# Editing a minibinder against human tRNA methyltransferase 10 homolog A

The target is the enzyme's SAM-dependent TRM10-type methyltransferase domain: RKRVRRDVVHSTLRLIIDCSFDHLMVLKDIKKLHKQIQRCYAENRRALHPVQFYLTSHGGQLKKNMDENDKGWVNWKDIHIKPEHYSELIKKEDLIYLTSDSPNILKELDESKAYVIGGLVDHNHHKGLTYKQASDYGINHAQLPLGNFVKMNSRKVLAVNHVFEIILEYLETRDWQEAFFTILPQRKGAV

The starting binder had 86 residues: SEEDEERRRLRRRIQRLLRRLRRVIRRVRDPEEKRRLRRLFRGAQALVKNYLDDDDDDDDDDDPDLVRAMSNFFINKIEEIIEAYQ

Modelled complex:
């Protein structure tokens, strides 16, 4: 039915998809990334607590694919699509790069911060890349606390939209386990 | 195998719990709580479809510990909700 009576309360949390890995992906992967971004956009638009959504380093193959196959993107609302790298837009002390290779385990979200998701499909070919880049830039980094709830035999890398949607769910529930386990089943095979 | 049999047991149990949860959701008056329960319902339904289905030509790493943890989470959470609404 139609949604009524509930005011949408925007979060001040900035959530950035870092698209600076365009040159590392073939067109097949670019199309997958585009679909993951479309999902992030749709989910943010209908969230009770939408984040401040940034798409940074927007250009190259991704922009070309969006211009050709998603022409309405120029009319997207409540999103900051920027050609600049995130380091030009957000001060260092506000940045936290989300990467599964970080030794730091995220405990809670700080709505005064800007969290960065690497816009990269097929992380297995670029193991440790985002962690190294965050460390080299001297910004904070963390991994989502999935390991607190599951002992896995191998480190699982979450798709871009899974990370995004888990964060949206956490902002609503303030419960990481509920956020992970509500979202993860819905996107089997996305990576 | 033991994993296949466990997966089928979890599927059946969660499907039964989902039928009961659907009835609870219909009774819930608070729109926010109803929306939260619907998201939980959809998550569990997706778990059944994508991880507990007999068609498992999955080329991703389906970690059985992850599947068990997700299954146990939904079982415990849904049982708790059903009991609270009696």
């Amino acid at each position: 039915r139609k949604r009524v009576r509930r005011d949408v309360v925007h979060s001040t949390l900035r959530l950035i998809i870092d698209c600076s890995f365009d040159h590392l992906m073939v067109l097949k992967d670019i199309k997958k990334l585009h679909k993951q971004i479309q999902r992030c956009y749709a989910e943010n638009r209908r969230a009770l607590h939408p984040v401040q959504f940034y798409l940074t380093s927007h250009g190259g193959q991704l922009k070309k694919n969006m211009d050709e196959n998603d022409k309405g993107w120029v009319n997207w609302k409540d999103i900051h699509i920027k050609p600049e790298h995130y380091s030009e837009l957000i001060k260092k002390e506000d940045l936290i790069y989300l990467t599964s290779d970080s030794p730091n385990i995220l405990k809670e979200l700080d709505e005064s911060k800007a969290y960065v998701i690497g816009g990269l499909v097929d992380h297995n070919h670029h193991k440790g890349l985002t962690y190294k880049q965050a460390s080299d830039y001297g910004i904070n980094h963390a991994q989502l606390p999935l390991g607190n709830f599951v002992k896995m035999n191998s480190r699982k890398v979450l798709a871009v939209n899974h990370v995004f949607e888990i964060i949206l769910e956490y902002l609503e529930t303030r419960d990481w386990q509920e956020a992970f386990f509500t979202i993860l089943p819905q996107r089997k095979g996305a990576v | 195998s033991e994993e296949d049999e466990e997966r089928r047991r979890l599927r059946r149990r969660i499907q039964r719990l989902l039928r009961r949860l659907r009835r609870v959701i219909r009774r819930v008056r608070d729109p926010e709580e109803k929306r939260r329960l619907r998201r939980l319902f959809r998550g569990a339904q997706a778990l059944v479809k994508n991880y507990l289905d007999d068609d498992d030509d999955d080329d991703d790493d389906d970690d059985p510990d992850l599947v068990r943890a997700m299954s146990n989470f939904f079982i415990n959470k849904i049982e708790e909700i059903i009991e609270a609404y009696q």

Every structure and binding outcome here was computed, not measured.

The site centered on target Phe181 and Pro185, a nonpolar patch covered by binder helices 2 and 3. Nearby, binder Arg35, Arg39 and Lys77 formed salt bridges with target glutamates, while the acidic loop between those helices reached target Met152, Asn153 and Lys188. Each variant was made from, and compared with, the best binder so far, called the baseline.

## 1. E5R+D58L

The E5R+D58L variant was predicted to gain affinity and became the baseline. Neither binder position, 5 in helix 1 or 58 in the loop, held a steady target contact before or after. Binder Phe74 newly met target Pro185, but the contacts offered no clear explanation, and neither edit could be credited alone.

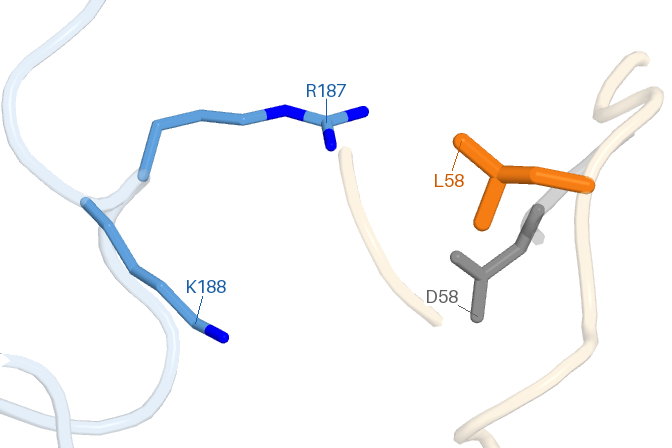
D58L near target Arg187 and Lys188, with the old side chain gray, the new one orange and target residues blue. Dashes in these pictures mark polar contacts in a single prediction; only those that persist from model to model count as bonds in the text.

## 2. A46I

With A46I, predicted recognition of the target was far poorer than in the baseline. Like alanine, isoleucine at this helix 2 position lay against target Pro185 and Gln186, but binder Arg36 and Arg39 lost their salt bridges to target Glu178 and Glu172, respectively. A bulky side chain that branches next to the backbone may have fitted this spot badly. Alanine stayed.

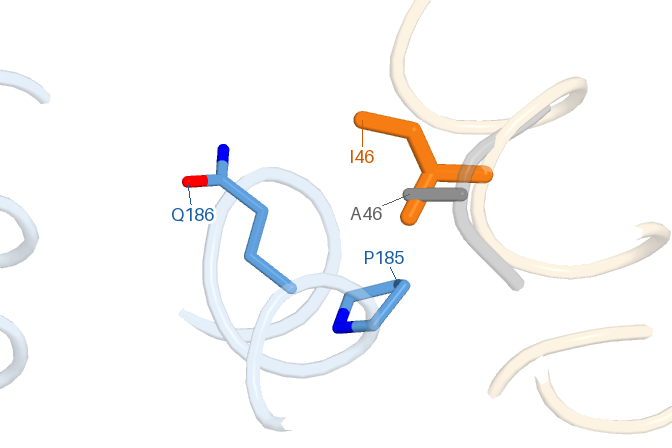
A46I beside target Pro185 and Gln186.

## 3. G43N

In the G43N variant, the modelled bond with the target was far weaker. Binder Gly43, in helix 2, had only grazed target Thr182, Pro185 and Gln186. Asparagine hydrogen-bonded to the backbone of target Phe181, but the binder shifted, and its Arg39 traded target Glu169 and Glu172 for Glu178. Making room for the amide probably cost more than the new bond returned, and the edit was dropped.

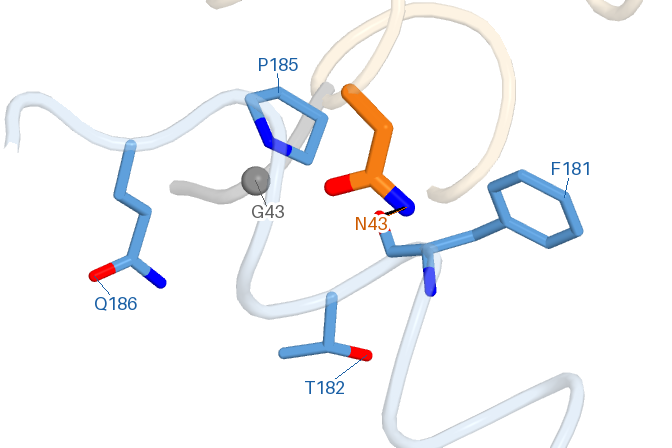
G43N with target Phe181, Thr182, Pro185 and Gln186.

## 4. G43A

Next came G43A, and computed binding held steady. The added methyl group rested on target Thr182, while binder Asn50 and Tyr51 gained contact with target Lys188 and binder Ala69 left target Val150 and Phe181. Position 43 apparently had room for a very small side chain, though without net benefit, so glycine remained.

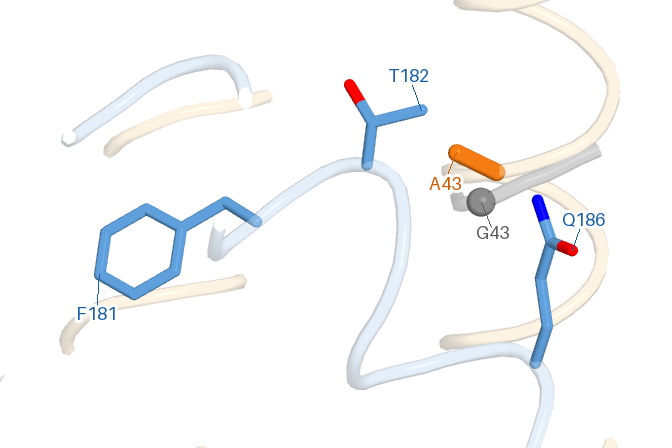
G43A next to target Phe181, Thr182 and Gln186.

## 5. E33D+R42K

E33D+R42K pushed predicted binding neither up nor down, and was not kept. Both helix 2 edits preserved charge. Binder position 33 still had no steady partner, while Lys42, unlike the arginine before it, sat near the similarly positive target Arg46. Any repulsion was presumably small or offset elsewhere.

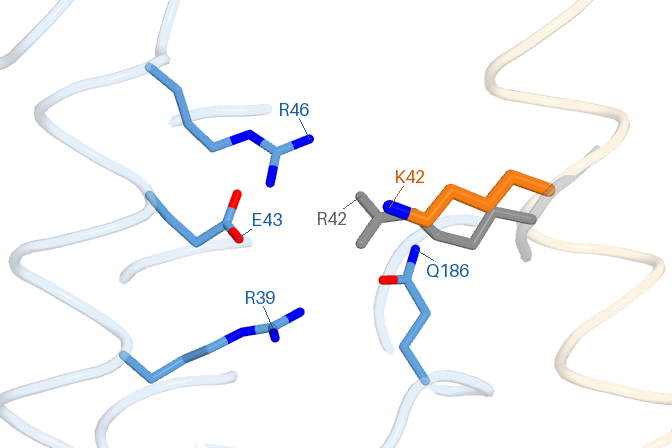
R42K with target Arg39, Glu43, Arg46 and Gln186.

## 6. A46D+F74L

The A46D+F74L variant showed essentially unchanged binding in the model, and the baseline stood. Binder Asp46 kept alanine's contacts with target Pro185 and Gln186. In helix 3, binder Leu74 only brushed target Phe181 and Pro185, where phenylalanine had nestled. This suggested that isoleucine's shape had been the trouble at position 46, although the paired edits could have masked each other.

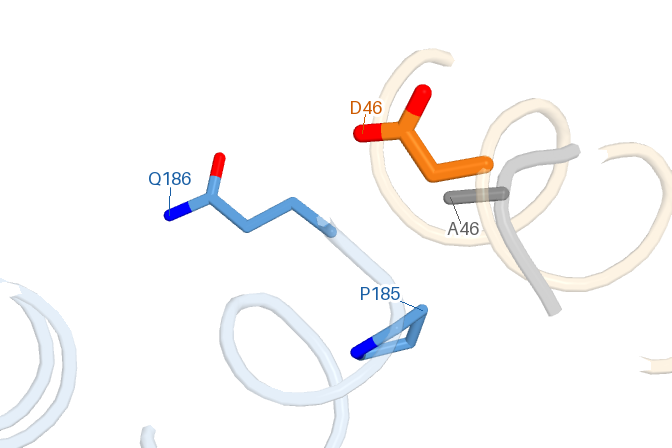
A46D beside target Pro185 and Gln186.

## 7. D4E

The D4E variant was predicted to keep the baseline's affinity and was set aside. The edit lengthened an acidic side chain in binder helix 1, and neither form had a lasting target contact, so there was probably little to change.

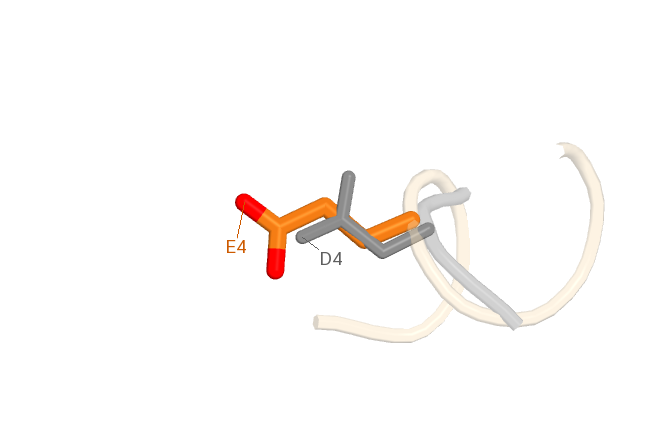
D4E, with no target residue close enough to draw.

## 8. E32W

With E32W, modelled recognition was about equal to the baseline's. Binder Glu32, in helix 2, had touched target Leu48. Tryptophan also spread across target Arg5, Arg6, Val8, Arg46 and Ala47, and hydrogen-bonded to the backbone of that Arg6. However, the binder moved, separating its Asp63 from target Met152 and its Ala69 from target Val150. Gains and losses may have cancelled, and glutamate stayed.

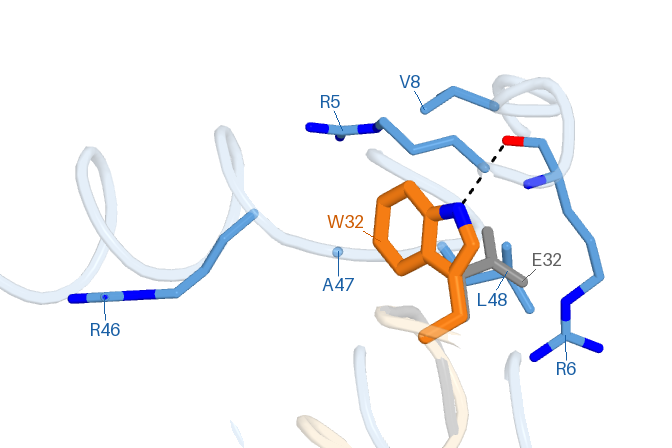
E32W with target Arg5, Arg6, Val8, Arg46, Ala47 and Leu48, the old binder overlaid on the new pose.

## 9. R42M

In the R42M variant, the predicted bond was about as strong as before. Neither arginine nor methionine engaged the target steadily from this helix 2 position, so its charge appeared dispensable. The edit was not carried forward.

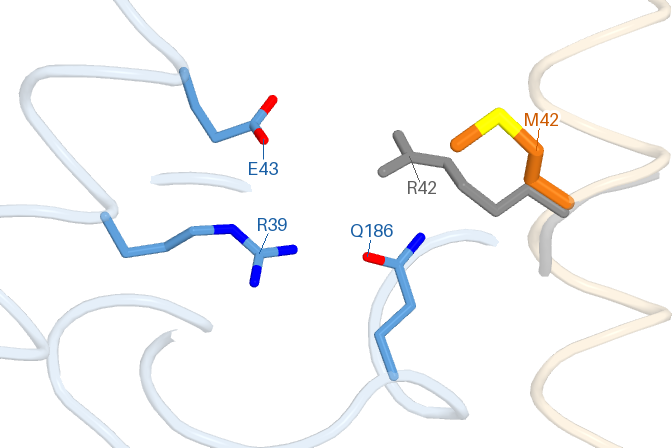
R42M near target Arg39, Glu43 and Gln186.

## 10. E32F

Next came E32F, and computed binding dropped. Phenylalanine kept glutamate's contact with target Leu48 and added target Asp7, but binder Ala69 left target Val150 and Phe181, and binder Arg36 lost target Glu178. The ring may have disturbed the interface much as tryptophan had, with less new contact to compensate. The baseline stood.

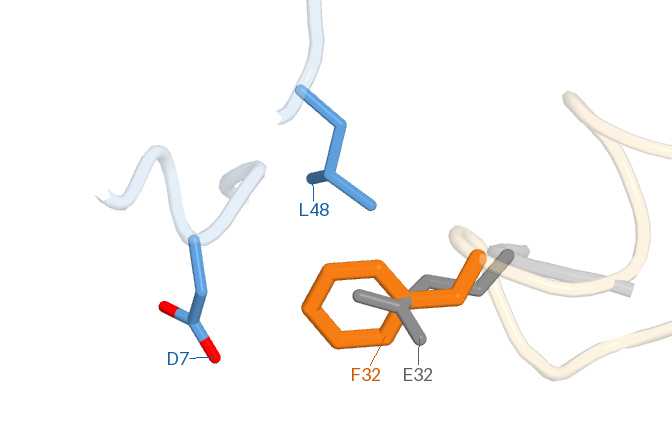
E32F beside target Asp7 and Leu48.

## 11. D65N

D65N nudged predicted binding slightly upward and joined the baseline. Binder Asp65, in helix 3, had only skimmed target Val150 and Lys151, whereas asparagine hydrogen-bonded to the backbone of that lysine. An amide can donate a hydrogen bond to a backbone carbonyl and a charged aspartate cannot, which plausibly explained the gain with almost no change in size.

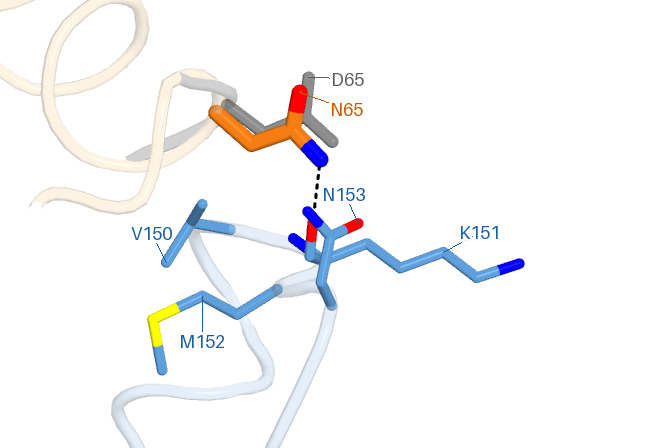
D65N with target Val150, Lys151, Met152 and Asn153.

## 12. F74M

The F74M variant showed slightly improved binding in the model and became the baseline. Binder Phe74 had rested against target Phe181 and Pro185, while methionine made only glancing contact with target Phe181 and Thr182. Binder Tyr51 also lost a hydrogen bond to the backbone of target Leu184. A flexible side chain may have let its neighbors settle, but the contacts did not explain the gain.

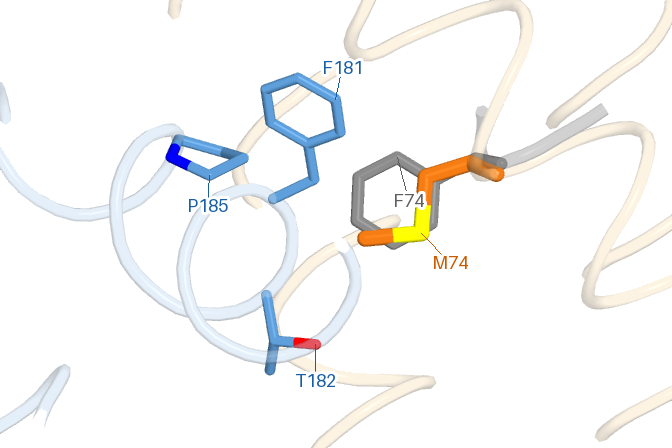
F74M near target Phe181, Thr182 and Pro185.

## 13. G43A+D63L

The G43A+D63L variant was predicted to match the baseline's affinity, and neither edit was kept. Binder Ala43 again met target Thr182. In the loop, binder Asp63 had touched target Met152 and Asn153 and hydrogen-bonded to the latter's backbone; leucine gave these up and just brushed target Val191. Those loop contacts seemed replaceable, at least alongside G43A.

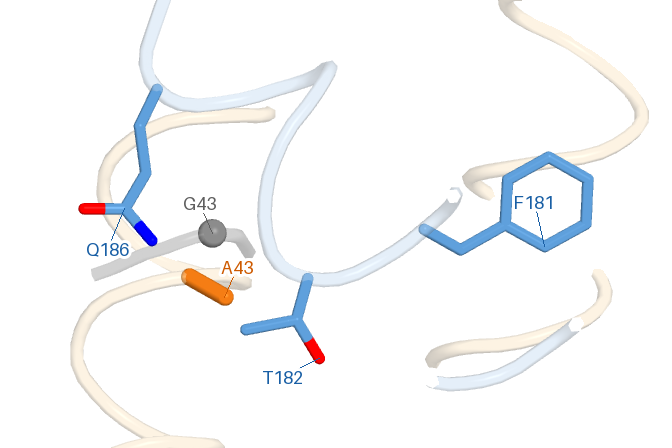
G43A with target Phe181, Thr182 and Gln186.

## 14. R39N

With R39N, predicted recognition was poorer than in the baseline. Binder Arg39, in helix 2, had lain against target Glu169 and formed a salt bridge with it. The shorter, neutral asparagine managed only a hydrogen bond, and binder Arg36 lost its bridge to target Glu178. This acidic stretch of the target likely favored arginine's charge and reach, and arginine stayed.

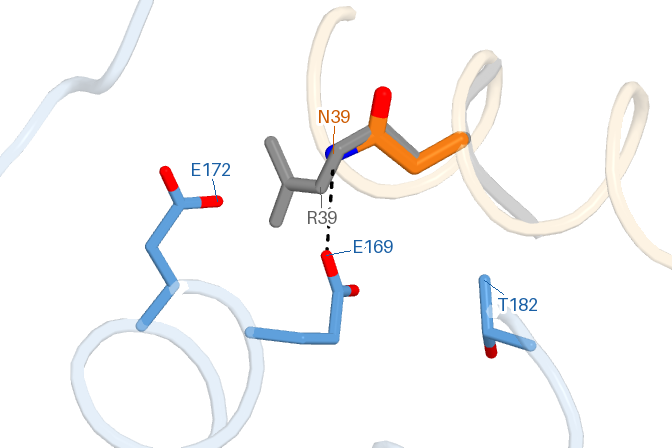
R39N with target Glu169, Glu172 and Thr182.

## 15. D60E

In the D60E variant, the modelled bond was about as strong as in the baseline, which was retained. This binder loop position kept its negative charge and had no steady target partner in either form, so the extra length probably mattered little.

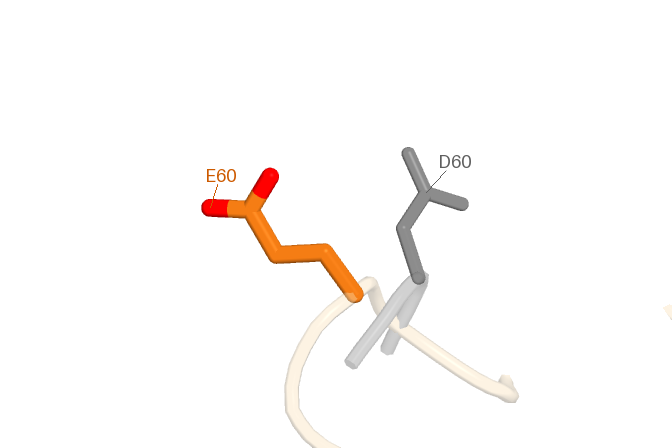
D60E, with no target residue near enough to show.

## The resulting binder

The best design was variant 12, carrying E5R+D58L+D65N+F74M: SEEDRERRRLRRRIQRLLRRLRRVIRRVRDPEEKRRLRRLFRGAQALVKNYLDDDDDLDDDDDPNLVRAMSNFMINKIEEIIEAYQ

It was predicted to bind far better than the starting design, and its interface was modelled with confidence.

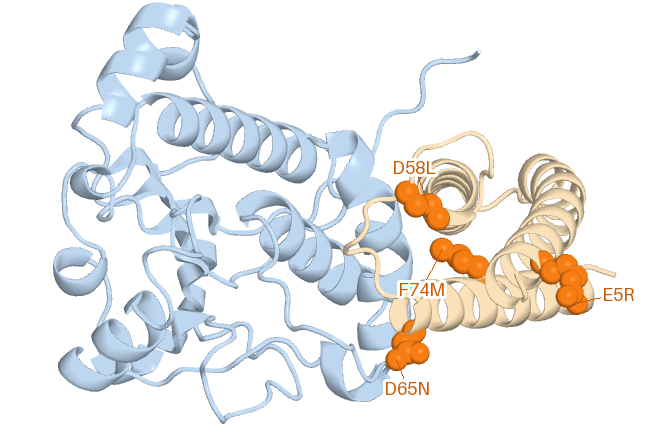
The final complex, with the target pale blue, the binder pale orange and side chains that differ from the start as orange spheres.

## What this target wants

The predictions favored a largely nonpolar cover over target Val150, Phe181 and Pro185, supplied by binder Ala46, Leu47, Tyr51, Leu66, Ala69, Met70 and Phe73. Around it, binder Arg39 paired with target Glu169, binder Arg36 and Lys77 with target Glu178, and binder Asp62 with target Lys188, while binder Asn50 and Asn65 hydrogen-bonded to the target's backbone. Most of these positions were never edited, so their roles were read from the modelled structure alone.

Among the edited binder positions, the predictions favored a long, positive side chain at 39, glycine or alanine at 43, a small residue at 46 and, slightly, an amide at 65 and methionine at 74. Arg5 and Leu58 were favored as a pair, for unclear reasons. The choices to avoid were asparagine at 39 or 43, isoleucine at 46 and phenylalanine at 32. Added contact alone was a poor guide: asparagine made a new backbone hydrogen bond at both 43 and 65, but predicted binding rose only at 65, where the binder stayed in place.